# An antibody Fv against a bacterial MmcQ-like protein

Target, a bacterial MmcQ-like protein: MDFQQLRRYCLAKPGAIEDFPFGDDTHVIKVGGKMFALLTEKEQIPHISLKGEPEFSELLRAQYDAVKPGYHLNKRHWNTAEMDGSLPEEEVKGWIDLSYQLVVKGLKKAVRDELLM

Starting Fv, with heavy (HC) and light (LC) chains each numbered sequentially: VH: EVQLVESGGGLVQPGGSLRLSCAASGFTLSTYWMHWVRQAPGKGLEWVASIHTLADVAYYADSVKGRFTISADTSKNTAYLQMNSLRAEDTAVYYCARMSTAVGGTRVSLRLYWGQGTLVTVSS VL: DIQMTQSPSSLSASVGDRVTITCRASQSILSWPAWYQQKPGKAPKLLIYSATRLESGVPSRFSGSRSGTDFTLTISSLQPEDFATYYCQQTDLVTMPLTFGQGTKVEIK

Predicted complex (target, then binder):
């Protein structure tokens, strides 16, 4: 997946919005005011940071060289995937789905209720 | 005004194929989740497939996976359901539905806008 | 996969009766169900969304409630135009499959 394909997939999640709190080069994708994806591009290679359950995040880092602990993020829950062509596209979509689900599940009831109006 | 018009239903023999169309007006189809839902005679509503064209993602019910393909033509603002290897149990009225919220909205409404339906009959 | 188990499958009632229809999710859900009314030969019509919110133009005798994984549609005083089939529907926010209850047919006693 290229950068725009990743971005469009993230933004198709219900209630997803794009923000630039760290400057134009860093795309933060939020739901209910909480980040579920962080997208950057370095030397034309996309990087996506995603939230996951700690045990699953650990398994992905063991299985894929292109998956590292999230830089400046809670390393138990956040991985960064380098889209260097080695990662299966359908699995990356699944990782985005899991990140979104985990973040929505963690929203306060009042926030989730307002999102789902 | 949002409108969805299904077409392409008819009588077909088992093992045959049919393509359903859902012509959309009043909105840009590629920026919404679009769904096909069917209802066998005298039975309940059953989800069939969903697509988001900009996200390049489609999902299918287990009962149709491998036989049906959902697609869209953005230039015609139309969604399609290609149905192959049809079976008697695929006999139903097929509805097209749109999710009420476009991509990028800060609030999500999971309400559906429905078309009128088109009848598919799979019979010897 | 989330299943929505709707009960009863049918009921007979008189005009003026209070009618209650229940839908149970097989597990905790992140988005709360909608309720649809369907008359023969017609597409479903939205009544309630987000478990409790009344759609514009729907009479106030319709209401929805939630307790855990149980969701309820109530018609406080049944009218002649309310004899129809009712469906609960849940949307998976992540993968967008729609899950319907099996329906409840409300018939004249």
């Amino acid at each position: 997946m290229d950068f725009q394909q990743l971005r469009r997939y993230c933004l198709a999640k219900p209630g997803a919005i794009e923000d630039f709190p760290f400057g134009d080069d860093t795309h933060v994708i939020k739901v209910g005011g909480k980040m579920f994806a962080l997208l950057t591009e370095k030397e034309q290679i996309p990087h996506i940071s995603l939230k996951g359950e700690p045990e699953f995040s650990e398994l992905l880092r063991a299985q894929y060289d292109a998956v590292k602990p999230g830089y400046h993020l809670n390393k138990r829950h956040w991985n960064t995937a380098e889209m260097d062509g080695s990662l299966p596209e359908e699995e990356v979509k699944g990782w985005i789905d899991l990140s979104y689900q985990l973040v929505v599940k963690g929203l306060k009831k009042a926030v989730r209720d307002e999102l789902l109006m | 005004e949002v409108q969805l018009v299904e077409s392409g239903g008819g009588l077909v023999q088992p093992g045959g194929s049919l393509r359903l169309s859902c012509a959309a007006s009043g909105f840009t189809l590629s920026t919404y989740w679009m769904h096909w839902v069917r209802q066998a005679p005298g039975k309940g509503l059953e989800w069939v497939a969903s697509i988001h064209t900009l996200a390049d993602v489609a999902y299918y019910a287990d009962s149709v996976k491998g036989r049906f393909t959902i697609s869209a033509d953005t230039s015609k603002n139309t969604a399609y359901l290609q149905m192959n290897s049809l079976r008697a149990e695929d006999t139903a009225v097929y509805y097209c539905a749109r999710m009420s919220t476009a991509v990028g909205g800060t609030r999500v409404s999971l309400r559906l806008y429905w078309g009128q339906g088109t009848l598919v009959t799979v019979s010897s | 996969d989330i299943q929505m188990t709707q009960s009863p499958s049918s009921l007979s009632a008189s005009v003026g009766d209070r009618v209650t229809i229940t839908c149970r999710a097989s597990q905790s859900i992140l988005s709360w169900p909608a309720w649809y009314q369907q008359k023969p030969g017609k597409a479903p019509k939205l009544l309630i969304y987000s478990a409790t919110r009344l759609e514009s133009g729907v009479p106030s005798r319709f209401s929805g409630s939630r307790s855990g994984t149980d969701f309820t549609l109530t018609i406080s005083s049944l009218q002649p135009e309310d004899f129809a089939t009712y469906y609960c529907q849940q949307t998976d926010l992540v993968t967008m499959p729609l899950t319907f209850g099996q329906g409840t047919k409300v018939e004249i006693k």

All structures and binding outcomes here are computer predictions rather than measurements.

## The CDR-H2 loop

HC L54 grazes target R8. Is HC L54I likely to hurt the interaction?

Prediction: Yes, it likely does, and the starting design remains the parent sequence. The mutant cannot be placed confidently on the target, so contacts offer no explanation. Isoleucine branches closer to the backbone than leucine and may fit this loop less well.

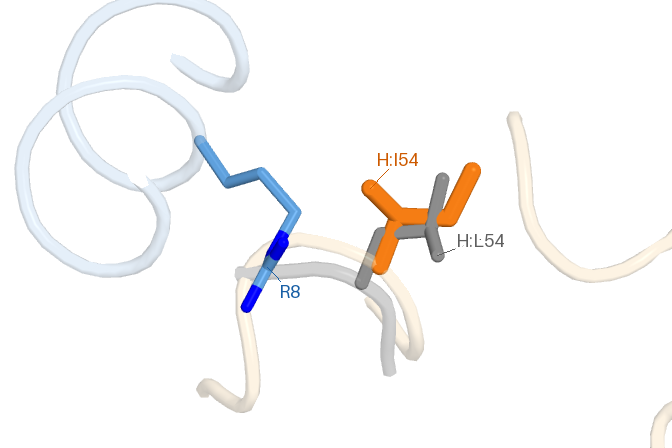
HC L54I beside target R8, with the old side chain gray, the new one orange and the target blue. Only one of the repeated predictions is pictured each time, with dashes for its possible hydrogen bonds; the description keeps to bonds found in a majority of the models.

Does HC L54K, at the same spot beside target R8, bring about stronger binding than that of the parent sequence?

Prediction: No, modelled binding weakens sharply. The pose is again uncertain. Lysine may be repelled by the arginine, and the two mutants together suggest that both shape and charge matter here.

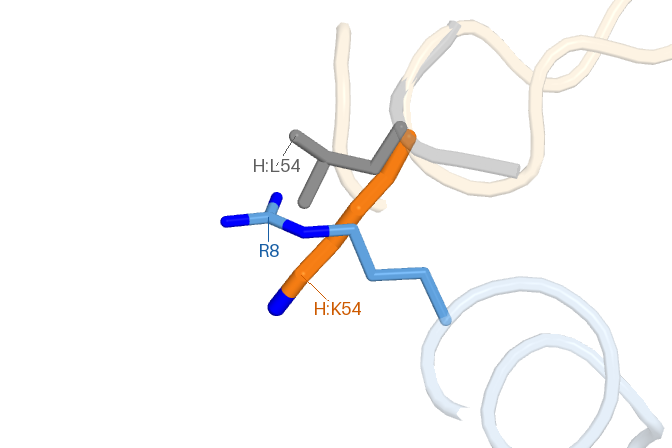
HC L54K, laid onto the parent's pose, beside target R8.

## The CDR3 loops

LC P97, in CDR-L3, makes no lasting contact with the target. If the binder carried LC P97I, would its binding get stronger?

Prediction: Yes, it is expected to get much stronger, and this mutant becomes the parent sequence. Isoleucine makes no lasting contact either. Elsewhere, the hydrogen bonds from HC W33 to the target A12 backbone and from HC Y59 to target Y9 disappear, as does HC V103's contact with target A12. These losses do not explain the gain, though removing proline's backbone constraint may let the loop settle better.

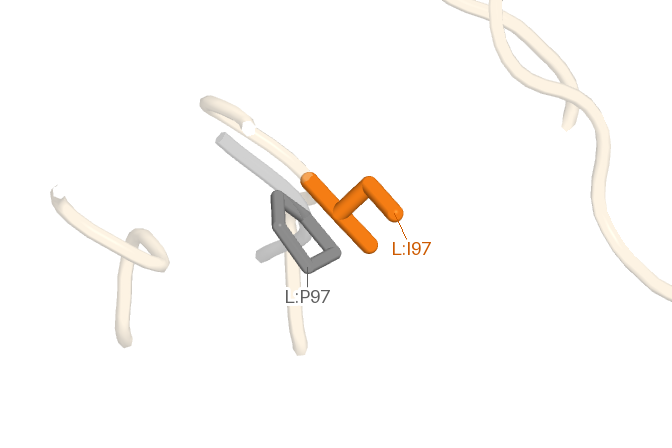
LC P97I, with no target residue near enough to draw.

HC T106, in CDR-H3, only brushes target L115. Following HC T106P, how does the binder compare with the parent sequence?

Prediction: It binds better in the model, and the replacement is kept. Proline rests against target I17, HC V103 regains target A12, and HC R107 meets target E114. The ring may supply a small nonpolar contact or steady the loop.

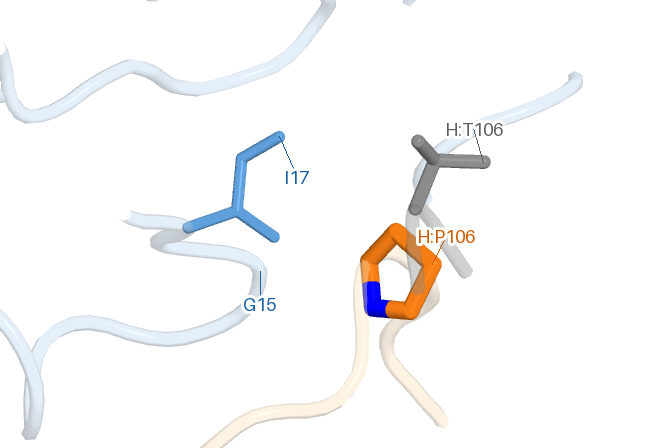
HC T106P with target G15 and I17.

## The light chain and the target's helices

LC S31, in CDR-L1, lies against target L116. Does LC S31I impair binding?

Prediction: Yes, computed binding is severely impaired, so serine stays. Isoleucine still touches target L116, and HC W33 recovers its hydrogen bond to the target A12 backbone. However, LC L93 loses target L116, HC A55 loses target Y9, and HC R107 loses target E114. The bulkier, branched side chain may shift how the whole Fv sits.

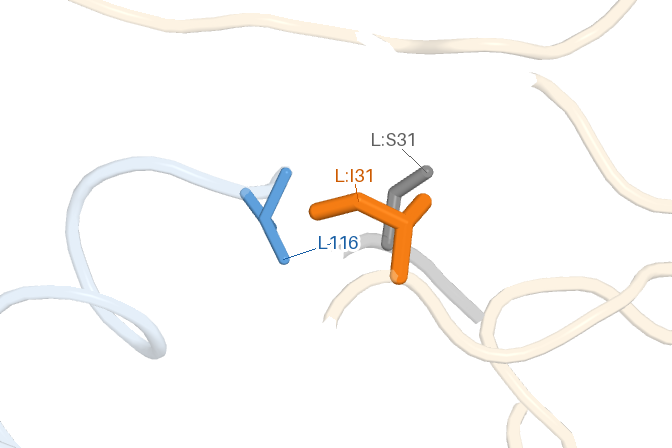
LC S31I with target L116.

LC V94, in CDR-L3, nestles against target D97, Y100 and Q101, while its backbone hydrogen-bonds to target K13. Is LC V94F likely to hurt the interaction?

Prediction: Yes, it is expected to hurt badly, and valine stays. Phenylalanine keeps target Y100 and Q101 but trades K13 and D97 for V104 and K105. LC L30 loses those last two target residues and meets target R112 instead. The ring seems too large for valine's niche and may displace its neighbor.

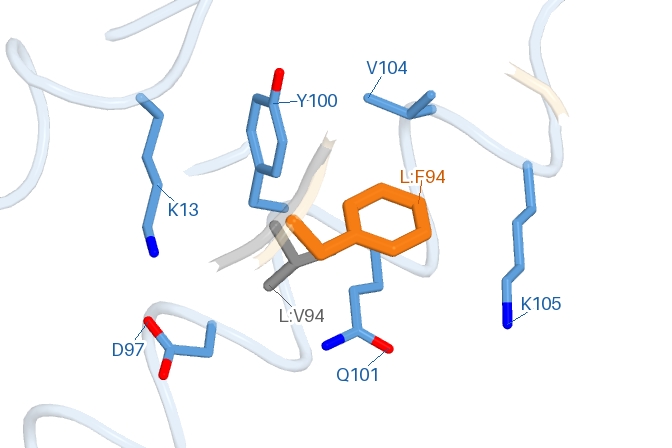
LC V94F with target K13, D97, Y100, Q101, V104 and K105.

## CDR-H3 and the loop around target G15

HC G105 skims target G15, A16 and I17. Does HC G105D bring about stronger binding than that of the parent sequence?

Prediction: Yes, stronger binding is computed, and aspartate joins the parent sequence. It only skims target G15 and A16, but HC T101 now contacts target P14. With no salt bridge from the aspartate, the benefit may come from restricting a flexible glycine site.

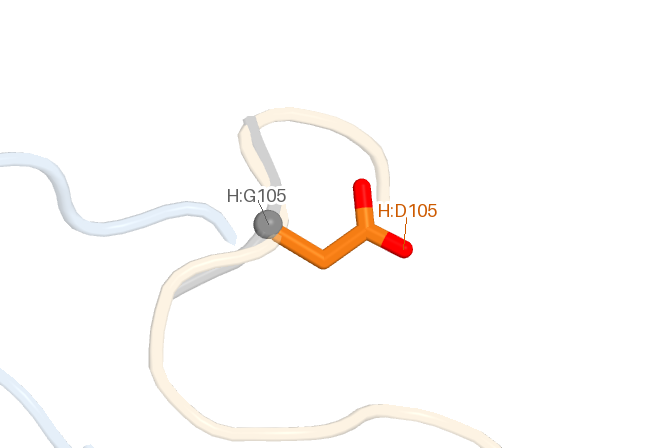
HC G105D, with no target residue within drawing distance.

HC P106 now has just faint contact with target G15, I17 and L115. If the binder carried HC P106T, restoring the original residue, would binding get stronger?

Prediction: No, modelled binding stays about the same, and proline is retained. Threonine makes the same faint contacts, while HC T101 loses target P14. Proline's earlier advantage apparently depends on context, perhaps because HC D105 now helps shape the loop.

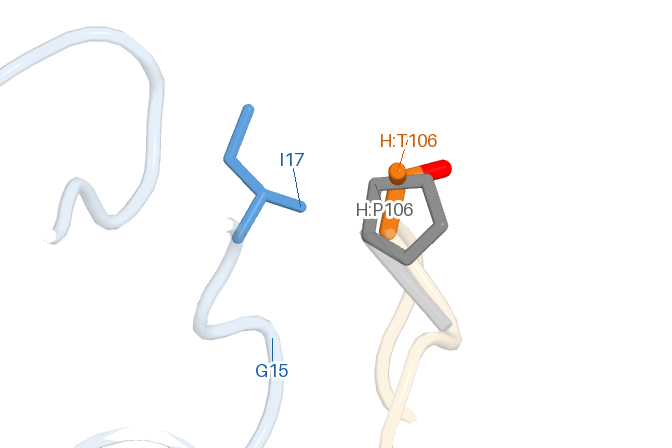
HC P106T with target G15 and I17.

## The CDR-L1 loop

LC S31 now touches target L116 only lightly. Following LC S31N, how does the binder compare with the parent sequence?

Prediction: It is expected to bind comparably, so serine stays. Asparagine sits more firmly against target L116, while HC V103 loses target A12. Given the isoleucine result, this position seems to suit modest polar side chains better than a branched hydrophobic one.

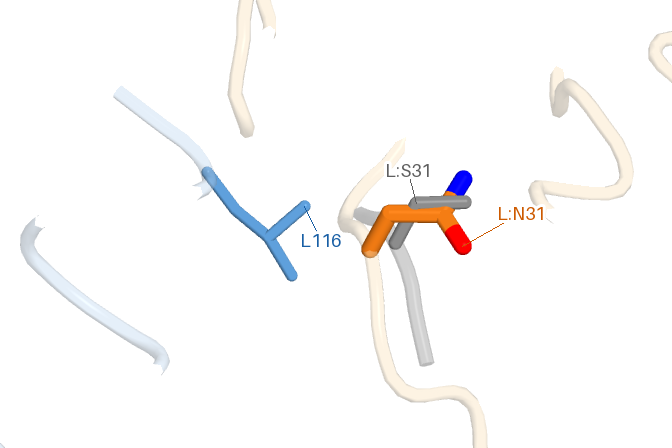
LC S31N with target L116.

LC L30 leans on target K105. Does LC L30Q impair binding?

Prediction: Yes, predicted binding is impaired, and leucine stays. Glutamine merely grazes target Q101, V104, K105, R112 and L116. LC Y49 gains target M117, but LC L93 loses target Y100. Leucine is probably a better partner for the nonpolar stem of the target lysine.

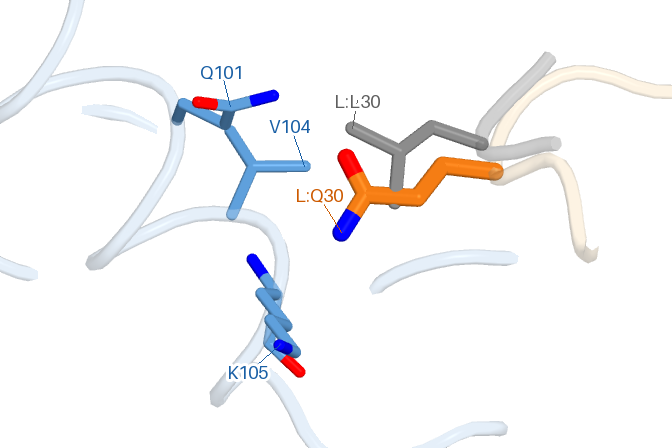
LC L30Q with target Q101, V104 and K105.

## CDR-H3, CDR-L2 and CDR-L3

HC D105 brushes target G15 and A16. Is HC D105E likely to hurt the interaction?

Prediction: No, the interaction probably stays the same, and aspartate is retained. Glutamate brushes the same residues, although HC T101 loses target P14 and HC V103 loses target A12. Either acid seems to serve, so the HC T101 contact is unlikely to explain aspartate's earlier gain.

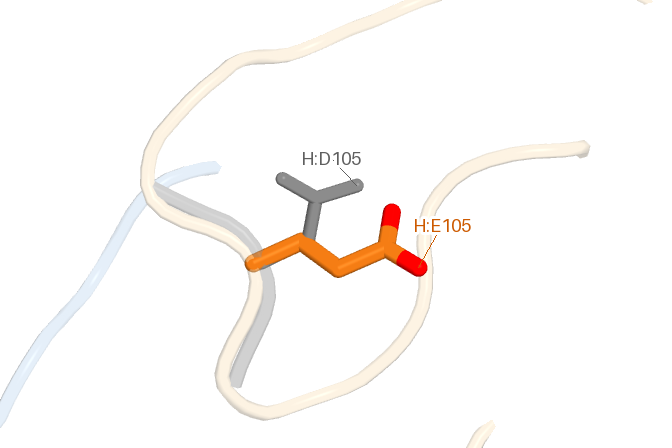
HC D105E, with no target residue close enough to show.

LC R53, in CDR-L2, rests on target M117. Does LC R53D bring about stronger binding than that of the parent sequence?

Prediction: No; computed binding roughly matches the parent's, and arginine stays. Aspartate has no lasting target contact, which suggests that neither the positive charge nor the contact with target M117 contributes much.

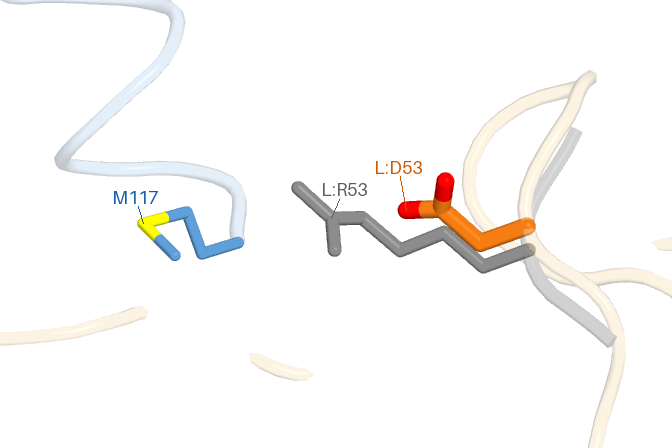
LC R53D with target M117.

HC G104 lightly touches target A16 and I17. If the binder carried HC G104Y, would its binding get stronger?

Prediction: No, it is predicted to weaken greatly, so glycine stays. No reliable pose emerges to show why. There may be no room for the ring, or the loop may need backbone angles that favor glycine.

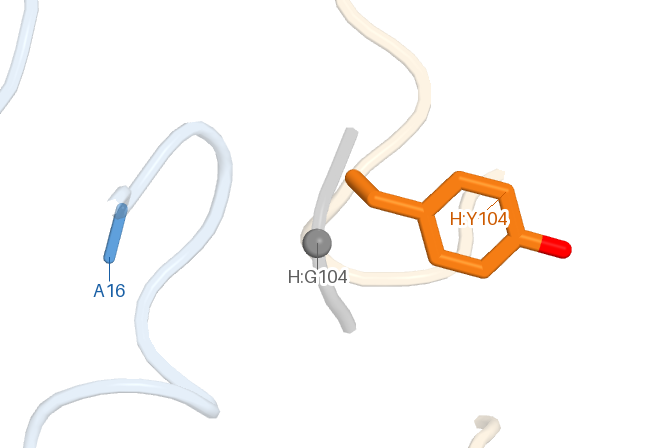
HC G104Y, laid onto the parent's pose, beside target A16.

LC V94 still contacts target D97, Y100 and Q101, with its backbone hydrogen bond to target K13. Following LC V94R, how does the binder compare with the parent sequence?

Prediction: It binds far worse in the model, and valine stays. Arginine keeps target K13, D97 and Q101, even adding a hydrogen bond to Q101, but loses Y100. Phenylalanine keeps target Y100 and also fares badly, so excess size is the likelier shared cause.

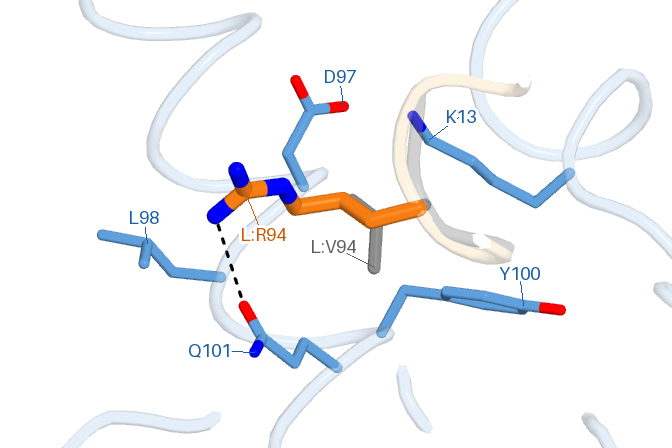
LC V94R with target K13, D97, L98, Y100 and Q101.

## The whole interface

The best design carries LC P97I, HC T106P and HC G105D, and is predicted to bind far better than the starting Fv, with a confidently modelled interface.

Its sequence: VH: EVQLVESGGGLVQPGGSLRLSCAASGFTLSTYWMHWVRQAPGKGLEWVASIHTLADVAYYADSVKGRFTISADTSKNTAYLQMNSLRAEDTAVYYCARMSTAVGDPRVSLRLYWGQGTLVTVSS VL: DIQMTQSPSSLSASVGDRVTITCRASQSILSWPAWYQQKPGKAPKLLIYSATRLESGVPSRFSGSRSGTDFTLTISSLQPEDFATYYCQQTDLVTMILTFGQGTKVEIK

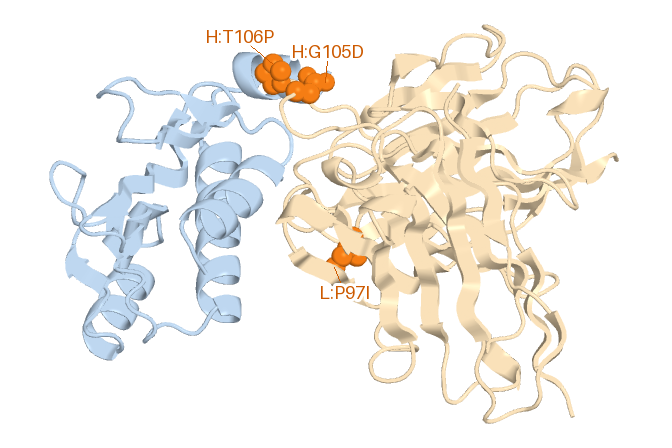
The final complex, with the target pale blue, the binder pale orange and the side chains from LC P97I, HC T106P and HC G105D as orange spheres.

The predictions favor nonpolar cover around target P14, supplied by HC T101, HC V108, LC L93 and LC M96. HC V108 also contacts target L115 and L116, pairing backbones with L115. Polar links include a salt bridge from HC R107 to target E114, and hydrogen bonds from the HC D56 backbone to target K93 and from LC S50 to the target L116 backbone. No mutant tests these positions, so their importance is inferred from the structure.

Against the target's helices, the predictions favor aliphatic residues of the right shape: compact valine at LC 94, and leucine at LC 30 and HC 54. The gains arise at loop positions with little direct contact, chiefly isoleucine in place of proline at LC 97, along with an acid at HC 105. Once HC D105 is present, proline and threonine serve about equally at HC 106.

The predictions also favor keeping glycine at HC 104 and a small polar residue at LC 31, while avoiding large side chains at LC 94, glutamine at LC 30, and isoleucine or especially lysine at HC 54.